An exposed protein surface that mixes aromatic rings, strand edges and acidic side chains poses an awkward chemical problem. A binder has to cover the greasy parts while finding partners for the polar groups it takes out of water. Here that surface belongs to a virion structural protein from Waedenswilvirus, possibly a single domain of it, and the binder is a 75-residue miniprotein.

Target sequence: MTQITFKRGSTFAYRIEIPSSFKDGYFASWEVYAQLRQARNDQGDGLIANLTAEWDSLTKTRAVLIGHPVTKHWPLGEAELDIVFVSSDGFKVSSETITVKIERGITR

Starting binder: MSELAKKFVAELKKHAGDISEIAKSEKKGGGIYMLIFKLGDKLYLVFFDFKDKDDSEATIEFEDENDKVTFTLKL

Computed backbone of the complex, before any changes:
């Protein structure tokens, strides 16, 4: 399982590359969505954030840009992230989940 | 082949069994399987669409600035 480490208080911003085997604009009709949730579910649904999720551009669709501008209050520990893709005809599929380890930063 | 392309292929090979099993289970209904990798400071998403395919192989192309690599997985 893929894991990334993120220091809270930073801007959450990741570019996820799509392999170049797809022509520019191949995914233009696909919507993308992403959420970040705590790995533990003892405390309700565990939602940390609805992430911004968008194609780099609809003319290219070479990368998904995932982000959130305000992270200083995010809970420390393991979180999980997946990306949901929705085709123009409503077909919906989720990526494999990745782990986001949310850590405290030392510089402010 | 670049070191990044070698690492990309190596990462895909770790998932070869899972990809093959998903392909078999999803052929009937049109399946999509997506993996997210971290290689160095970059994240990659590989998209497999098994809908209406009868191929015995899945092929993914990877290209960086200087190199192009094709990964083929037998299903």
């Amino acid at each position: 399982m893929t894991q990334i480490t993120f220091k809270r208080g930073s801007t959450f911003a990741y570019r996820i590359e799509i392999p170049s085997s797809f022509k520019d604009g191949y995914f233009a009709s696909w919507e993308v969505y992403a959420q970040l949730r705590q790995a533990r579910n003892d405390q309700g649904d565990g939602l940390i954030a609805n992430l911004t999720a968008e194609w780099d551009s609809l003319t290219k669709t070479r990368a998904v840009l995932i982000g959130h501008p305000v992270t200083k209050h995010w809970p420390l520990g393991e979180a999980e992230l997946d990306i949901v893709f929705v085709s123009s005809d409503g077909f919906k599929v989720s990526s494999e989940t990745i782990t986001v380890k949310i850590e405290r930063g030392i510089t402010r | 082949m670049s070191e990044l392309a070698k690492k990309f292929v190596a990462e895909l090979k770790k998932h070869a069994g899972d990809i093959s099993e998903i392909a078999k289970s999803e052929k009937k209904g049109g399946g999509i399987y997506m993996l997210i990798f971290k290689l160095g400071d970059k994240l990659y998403l590989v998209f497999f669409d098994f809908k209406d395919k009868d191929d015995s192989e899945a092929t993914i192309e990877f290209e960086d600035e200087n190199d192009k690599v094709t990964f083929t997985l037998k299903l």

All structures and binding outcomes described here are computed predictions, not measurements. At the start, the binder's first strand pairs with the target backbone through Met34, opposite Glu96, and its second strand pairs through Leu43 and Leu45, opposite Glu17. Each mutant is built on and compared with the template, meaning the best design so far. Mutations always refer to the binder.

The mutation p.Phe47Pro gives a better predicted binder. On the second strand, Phe47 lies against the target's Phe22, Phe27 and Trp30. Proline keeps both phenylalanine contacts and trades Trp30 for Tyr26. Nearby, the binder's Met34 reaches Phe27 and Val46 reaches Phe22, although the first strand gives up some other contacts. Proline stacks well on aromatic faces, and its compact ring may let neighbouring residues settle closer. This mutant becomes the template.

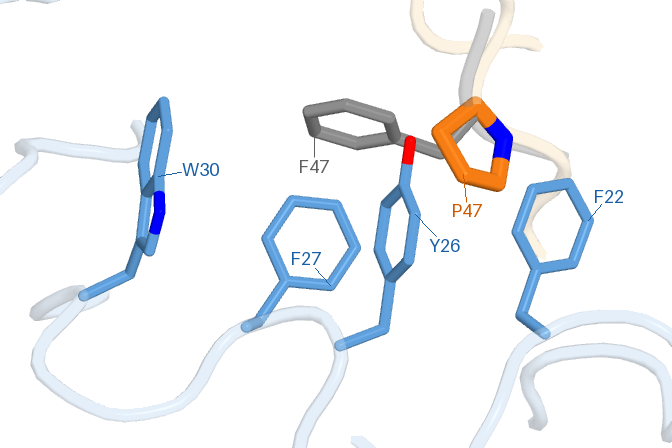
The p.Phe47Pro site with target Phe22, Tyr26, Phe27 and Trp30, showing the old side chain in gray, the new one in orange and target residues in blue. Dashes in these pictures mark polar contacts in a single prediction; only those that persist from model to model count as bonds in the text.

With p.Lys38Arg, predicted binding is essentially unchanged. Lys38, on the first strand, only grazes the target's Thr2, Gln3 and Ile4, whereas arginine forms a hydrogen bond to the backbone of Gln3. A bond at the rim may do little more than replace one to water. The template keeps lysine.

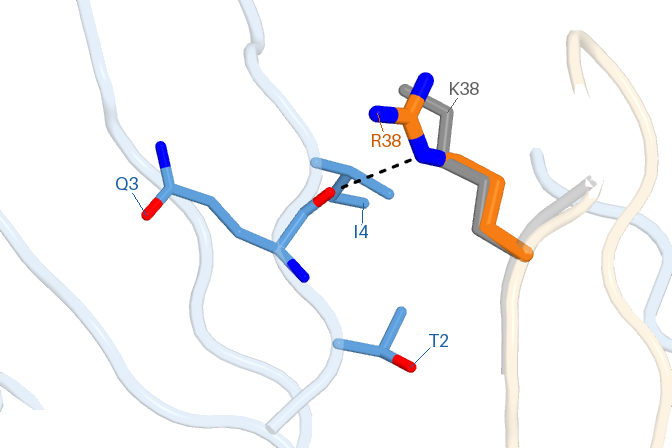
The p.Lys38Arg site beside target Thr2, Gln3 and Ile4.

Predicted binding is reduced by p.Ile36Ser. This first-strand isoleucine rests on the target's Ser95 and Ile98 and makes a backbone hydrogen bond to Thr2. Serine gives these up and bonds to Glu96 through both backbone and side chain. The second strand shifts its contacts too, with Val46 leaving the target's Phe22 and Pro47 leaving Tyr26. The new polar bonds apparently cannot repay the lost hydrophobic cover, and Ile36 stays.

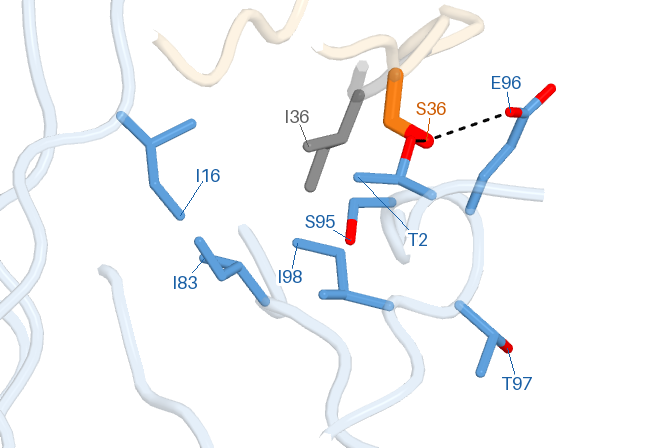
The p.Ile36Ser site among target residues including Thr2, Ser95, Glu96 and Ile98.

Together, p.Lys42Gln and p.Lys51Arg improve predicted binding. On the second strand, Lys42 hardly reaches the target's Glu17, while glutamine makes a hydrogen bond to the backbone of Arg15. In a loop, Lys51 has no lasting contact, while arginine lies against the target's Phe91, a natural partner for a flat, positive guanidinium group. The binder's Leu45 also gains Phe27. Either mutation could be responsible, and both enter the template.

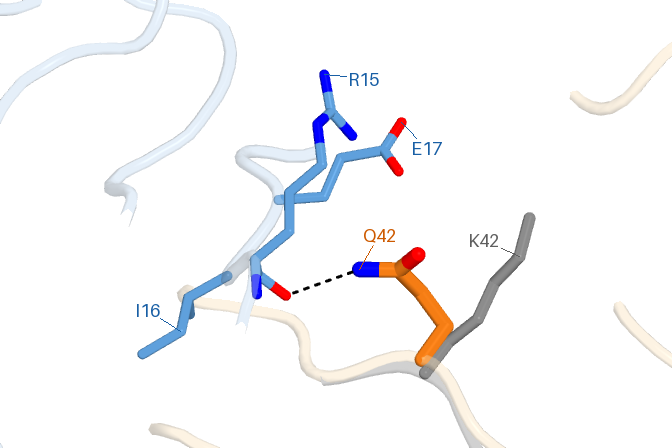
The p.Lys42Gln site with target Arg15, Ile16 and Glu17.

The p.Glu61Arg mutant is about level with the template in predicted binding. Glu61, on the third strand, touches the target's Ser21 and forms a backbone hydrogen bond to it. Arginine preserves both and adds a bond between the two backbones. Since this attachment relies largely on main-chain atoms, the side chain's charge may matter little. Glu61 is retained.

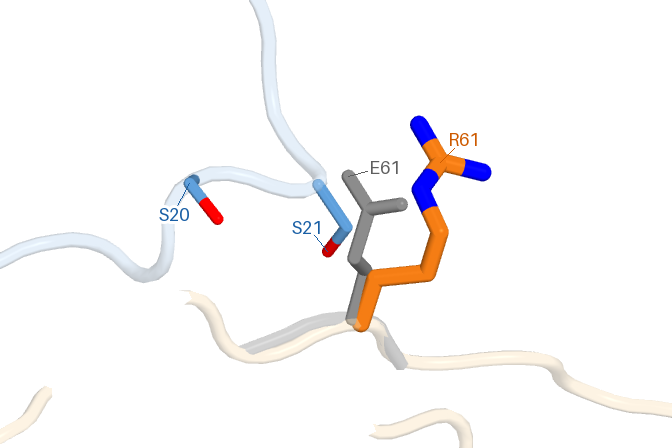
The p.Glu61Arg site next to target Ser20 and Ser21.

Combining p.Ile32Thr with p.Arg51Ile produces a far poorer predicted binder. In the template, first-strand Ile32 covers the target's Phe91 and Val93, and Arg51 also leans on Phe91. The mutant cannot be placed reliably on the target, so there are no new contacts to read. Altering both partners of Phe91 may undo this end of the interface, but the blame cannot be divided. Neither mutation is kept.

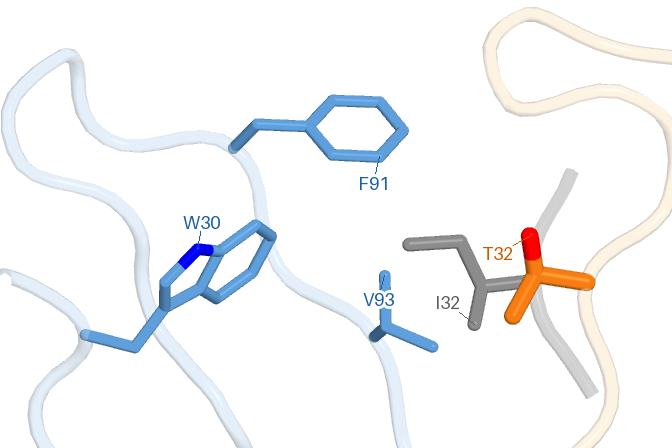
The p.Ile32Thr site with target Trp30, Phe91 and Val93.

Introducing p.Lys38Leu makes no real difference to predicted binding. Like lysine, leucine merely brushes the target's Thr2, Gln3 and Ile4, so its hydrophobic surface finds little to bury. With lysine, arginine and leucine faring alike, this position looks tolerant, and the template stands.

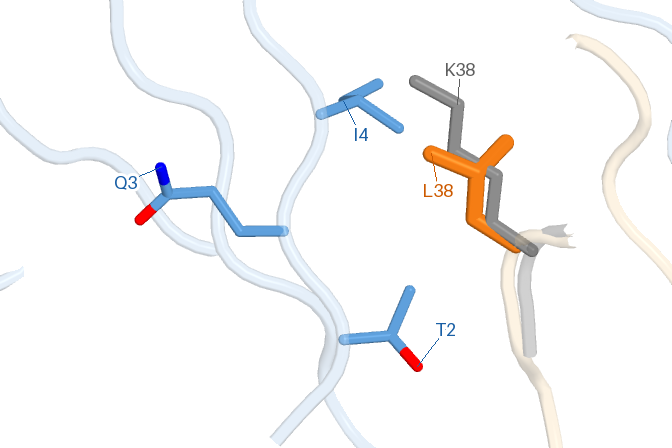
The p.Lys38Leu site beside target Thr2, Gln3 and Ile4.

Predicted binding holds steady with p.Ile36Val. Valine retains the backbone bond to the target's Thr2 and the contact with Ile98, and touches Glu96 in place of Ser95. Set beside the serine mutant, this suggests that the position needs a nonpolar, strand-friendly side chain but can spare a carbon. Isoleucine remains in the template.

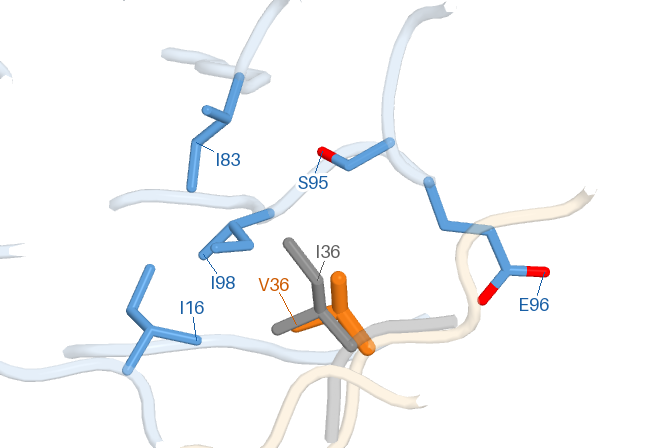
The p.Ile36Val site with target Ile16, Ile83, Ser95, Glu96 and Ile98.

The mutation p.Leu35Glu yields a poorer predicted binder. Leu35, on the first strand, makes only glancing contact with the target's Glu96. Glutamate presses against that residue, bringing negative charges together, and farther away the binder's Ile60 loses the target's Phe22. Repulsion is the likely cost, showing how a position with little contact can still restrict the chemistry allowed. Leucine stays.

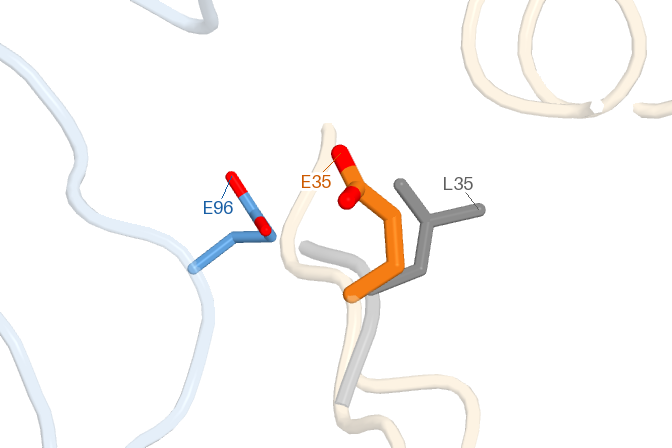
The p.Leu35Glu site facing target Glu96.

With p.Ile60Thr, predicted binding is reduced. Both side chains touch the target's Phe22 from the third strand, but threonine offers the ring less nonpolar surface. The binder's Asp49 gains a hydrogen bond to Tyr26, while Tyr33 loses its hold on Glu96 and Leu45 leaves Phe27. A more polar residue here may loosen the fit well beyond its own site. The mutation is dropped.

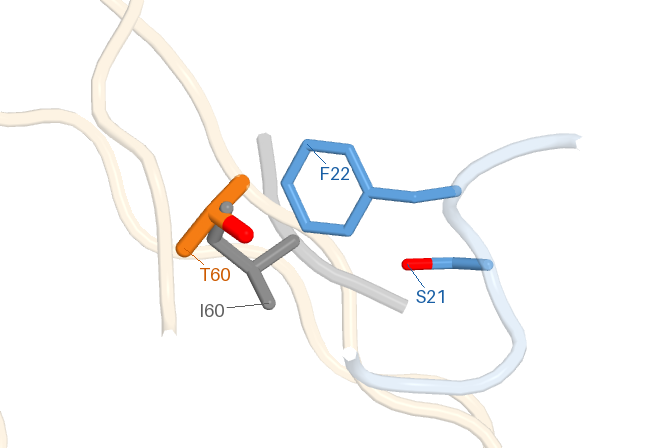
The p.Ile60Thr site with target Ser21 and Phe22.

A better predicted binder comes from p.Phe8Met. Methionine reaches from the first helix to the target's Pro19, just as phenylalanine does. The difference lies next door, where the binder's Phe62 now meets Pro19 as well, while Glu61 no longer rests against Ser21. The slimmer, more flexible side chain may leave room for closer packing around the proline. Met8 joins the template.

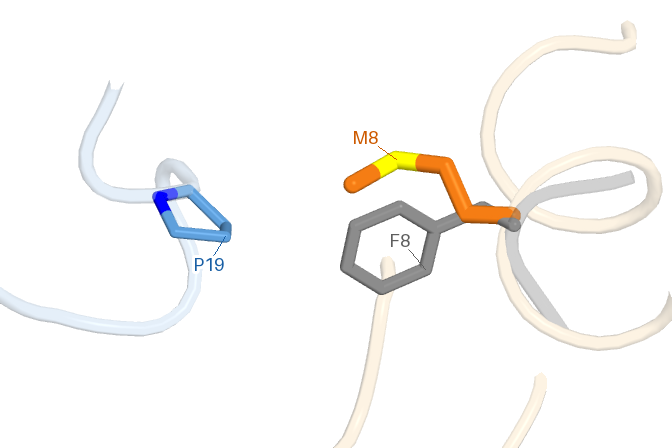
The p.Phe8Met site with target Pro19.

Predicted binding falls sharply with p.Met34Phe. Met34 sits among the target's Phe27, Phe85, Val93 and Ser95 and pairs with the backbone of Glu96. Phenylalanine keeps all of this, but its surroundings change. Although some contacts appear, the binder's Met8 loses Pro19, Leu45 loses Phe27 and Val46 loses Phe22. A rigid ring may wedge apart surfaces that methionine can mould itself between. Methionine is retained.

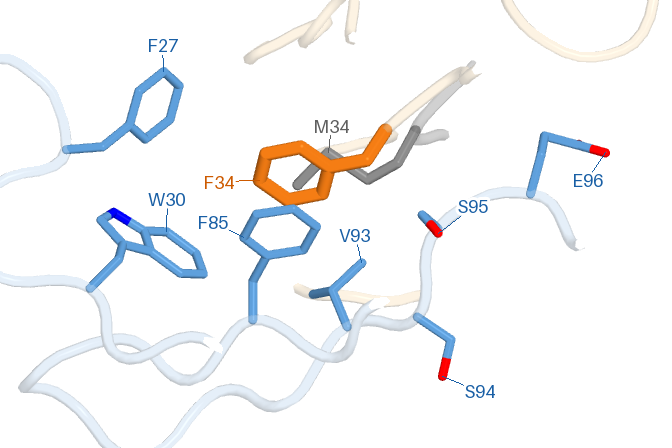
The p.Met34Phe site among target residues including Phe27, Phe85, Val93, Ser95 and Glu96.

The mutation p.Gly29Lys improves predicted binding. Neither glycine nor lysine has a persistent target contact at this position in the first helix, and the only gain is a backbone hydrogen bond from the binder's Ile36 to Glu96. The contacts offer little explanation, though lysine suits helices better than glycine and may steady the binder's fold. Lys29 is carried forward.

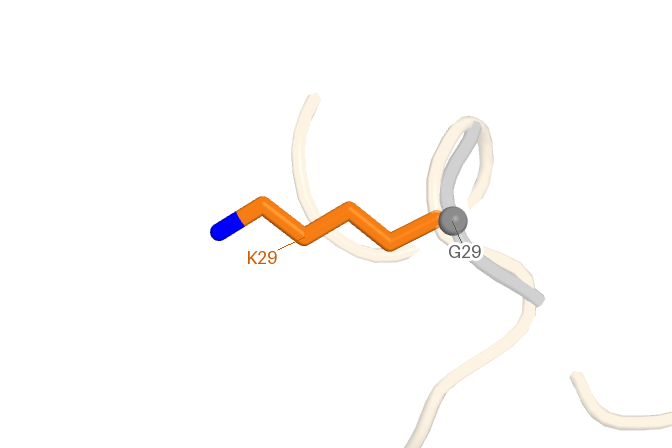
The p.Gly29Lys site, with no target residue near enough to be drawn.

On this updated template, p.Met34Phe again gives a much poorer predicted binder. The ring preserves methionine's own contacts, but the binder's Ile32 moves from the target's Phe91 to Phe27, Ile36 loses its bond to Glu96, and Leu45 once more leaves Phe27. A similar result in two backgrounds supports the idea that the ring fits poorly here. Met34 stays.

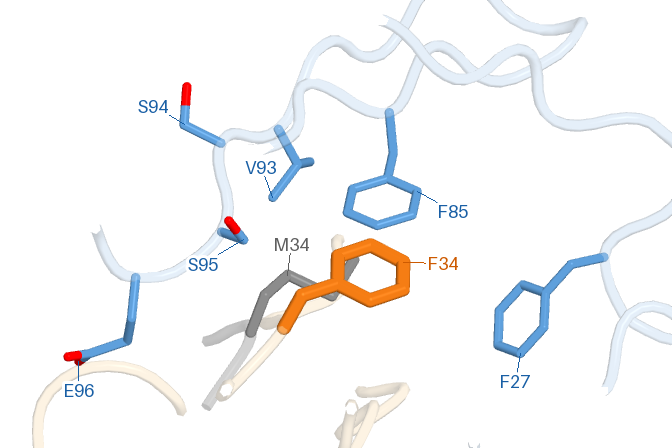
The p.Met34Phe site with target Phe27, Phe85, Val93, Ser94, Ser95 and Glu96.

Predicted binding is about the same after p.Asp55Lys. This loop position has no stable target contact with either charge. Elsewhere, the binder's Ile32 loses Val93, Arg51 loses Phe91 and Ile36 loses its bond to Glu96. That these can go at no clear cost is a warning against explaining an outcome by one contact. The template is left as it is.

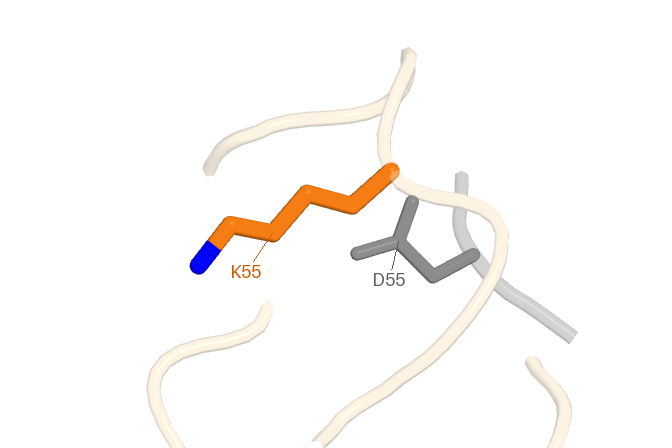
The p.Asp55Lys site, with no target residue within drawing range.

The p.Glu63Lys mutant is a far poorer predicted binder. Glu63, on the third strand, makes a backbone hydrogen bond to the target's Ser20, whereas lysine only skims Ser21. The binder's Ile60 also leaves Phe22, and Glu61 loses its bond to Ser21. The third strand seems to slip from the target's loop, though the contacts do not reveal why this charge reversal has that effect. Glutamate is kept.

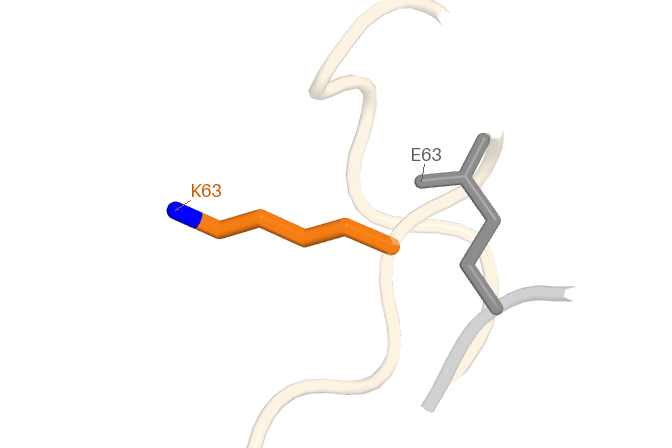
The p.Glu63Lys site, with the old binder laid onto the new pose and no target residue close enough to be drawn.

Pairing p.Ile36Ser with p.Glu63Lys greatly reduces predicted binding. In the template, Ile36 covers the target's Ser95 and Ile98 and makes backbone bonds to Thr2 and Glu96, while Glu63 holds Ser20. No dependable placement emerges for the mutant. Each mutation is unfavorable on its own, and together they presumably weaken separate parts of the interface. Both are rejected.

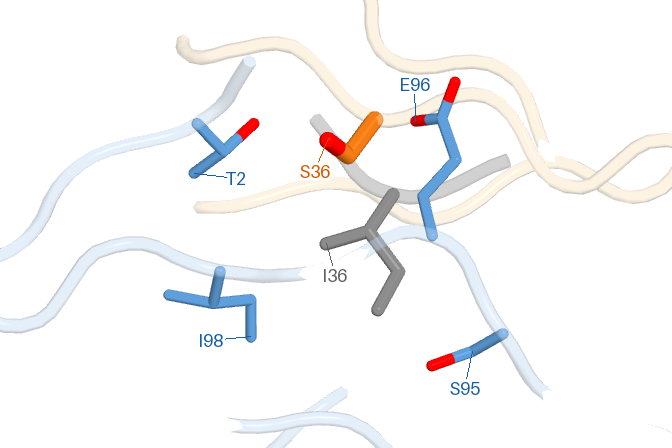
The p.Ile36Ser site with target Thr2, Ser95, Glu96 and Ile98, the mutant laid onto the template's pose.

With p.Arg51Glu, predicted binding is much reduced. Arginine lies on the target's Phe91, but glutamate finds no lasting partner. The binder's Ile32 also loses Val93, and Ile36 its bond to Glu96. The same contacts vanish harmlessly with p.Asp55Lys, so their loss is an incomplete explanation. The negative charge itself may be the problem, since a carboxylate is poorly suited to an electron-rich aromatic face. Arg51 remains.

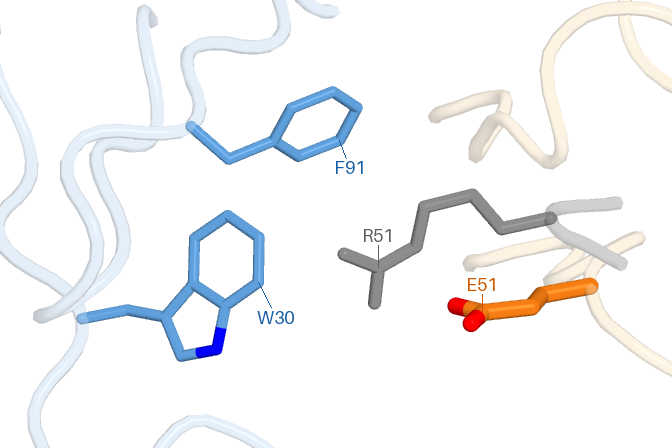
The p.Arg51Glu site with target Trp30 and Phe91.

The best design overall carries p.Phe8Met, p.Gly29Lys, p.Lys42Gln, p.Phe47Pro and p.Lys51Arg. It is a far better predicted binder than the starting design, and its interface is modelled with confidence.

Final binder: MSELAKKMVAELKKHAGDISEIAKSEKKKGGIYMLIFKLGDQLYLVPFDFRDKDDSEATIEFEDENDKVTFTLKL

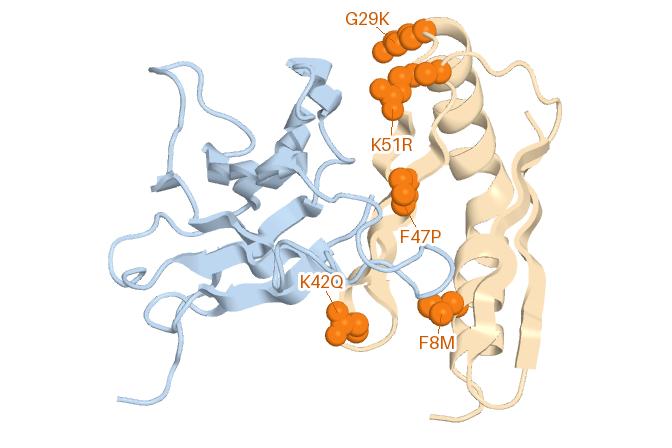
The whole final complex, with the target in pale blue, the binder in pale orange and the side chains that differ from the start as orange spheres.

For this target, the predictions favor a binder that pairs its strands with the backbone at Glu17 and Glu96 and fills the neighbouring hydrophobic surface with side chains of modest bulk. On the binder, that means flexible methionine at 34 against Phe27, Phe85 and Val93, isoleucine or valine at 36 against Ile98, and proline at 47 against Phe22, Tyr26 and Phe27. Methionine at 8 suits the target's Pro19, and isoleucine at 60 suits Phe22. Ile32, Leu43 and Leu45 complete the nonpolar face, though none is tested alone.

Around the edges, the predictions favor keeping the binder's Glu63 by the target's Ser20, the pair Gln42 and Arg51 by Arg15 and Phe91 respectively, and lysine over glycine at helical position 29. Binder positions 38, 55 and 61 tolerate the substitutions tried. The changes to avoid are an aromatic ring at 34, small polar side chains at 36 or 60, negative charge at 35 or 51, and lysine at 63.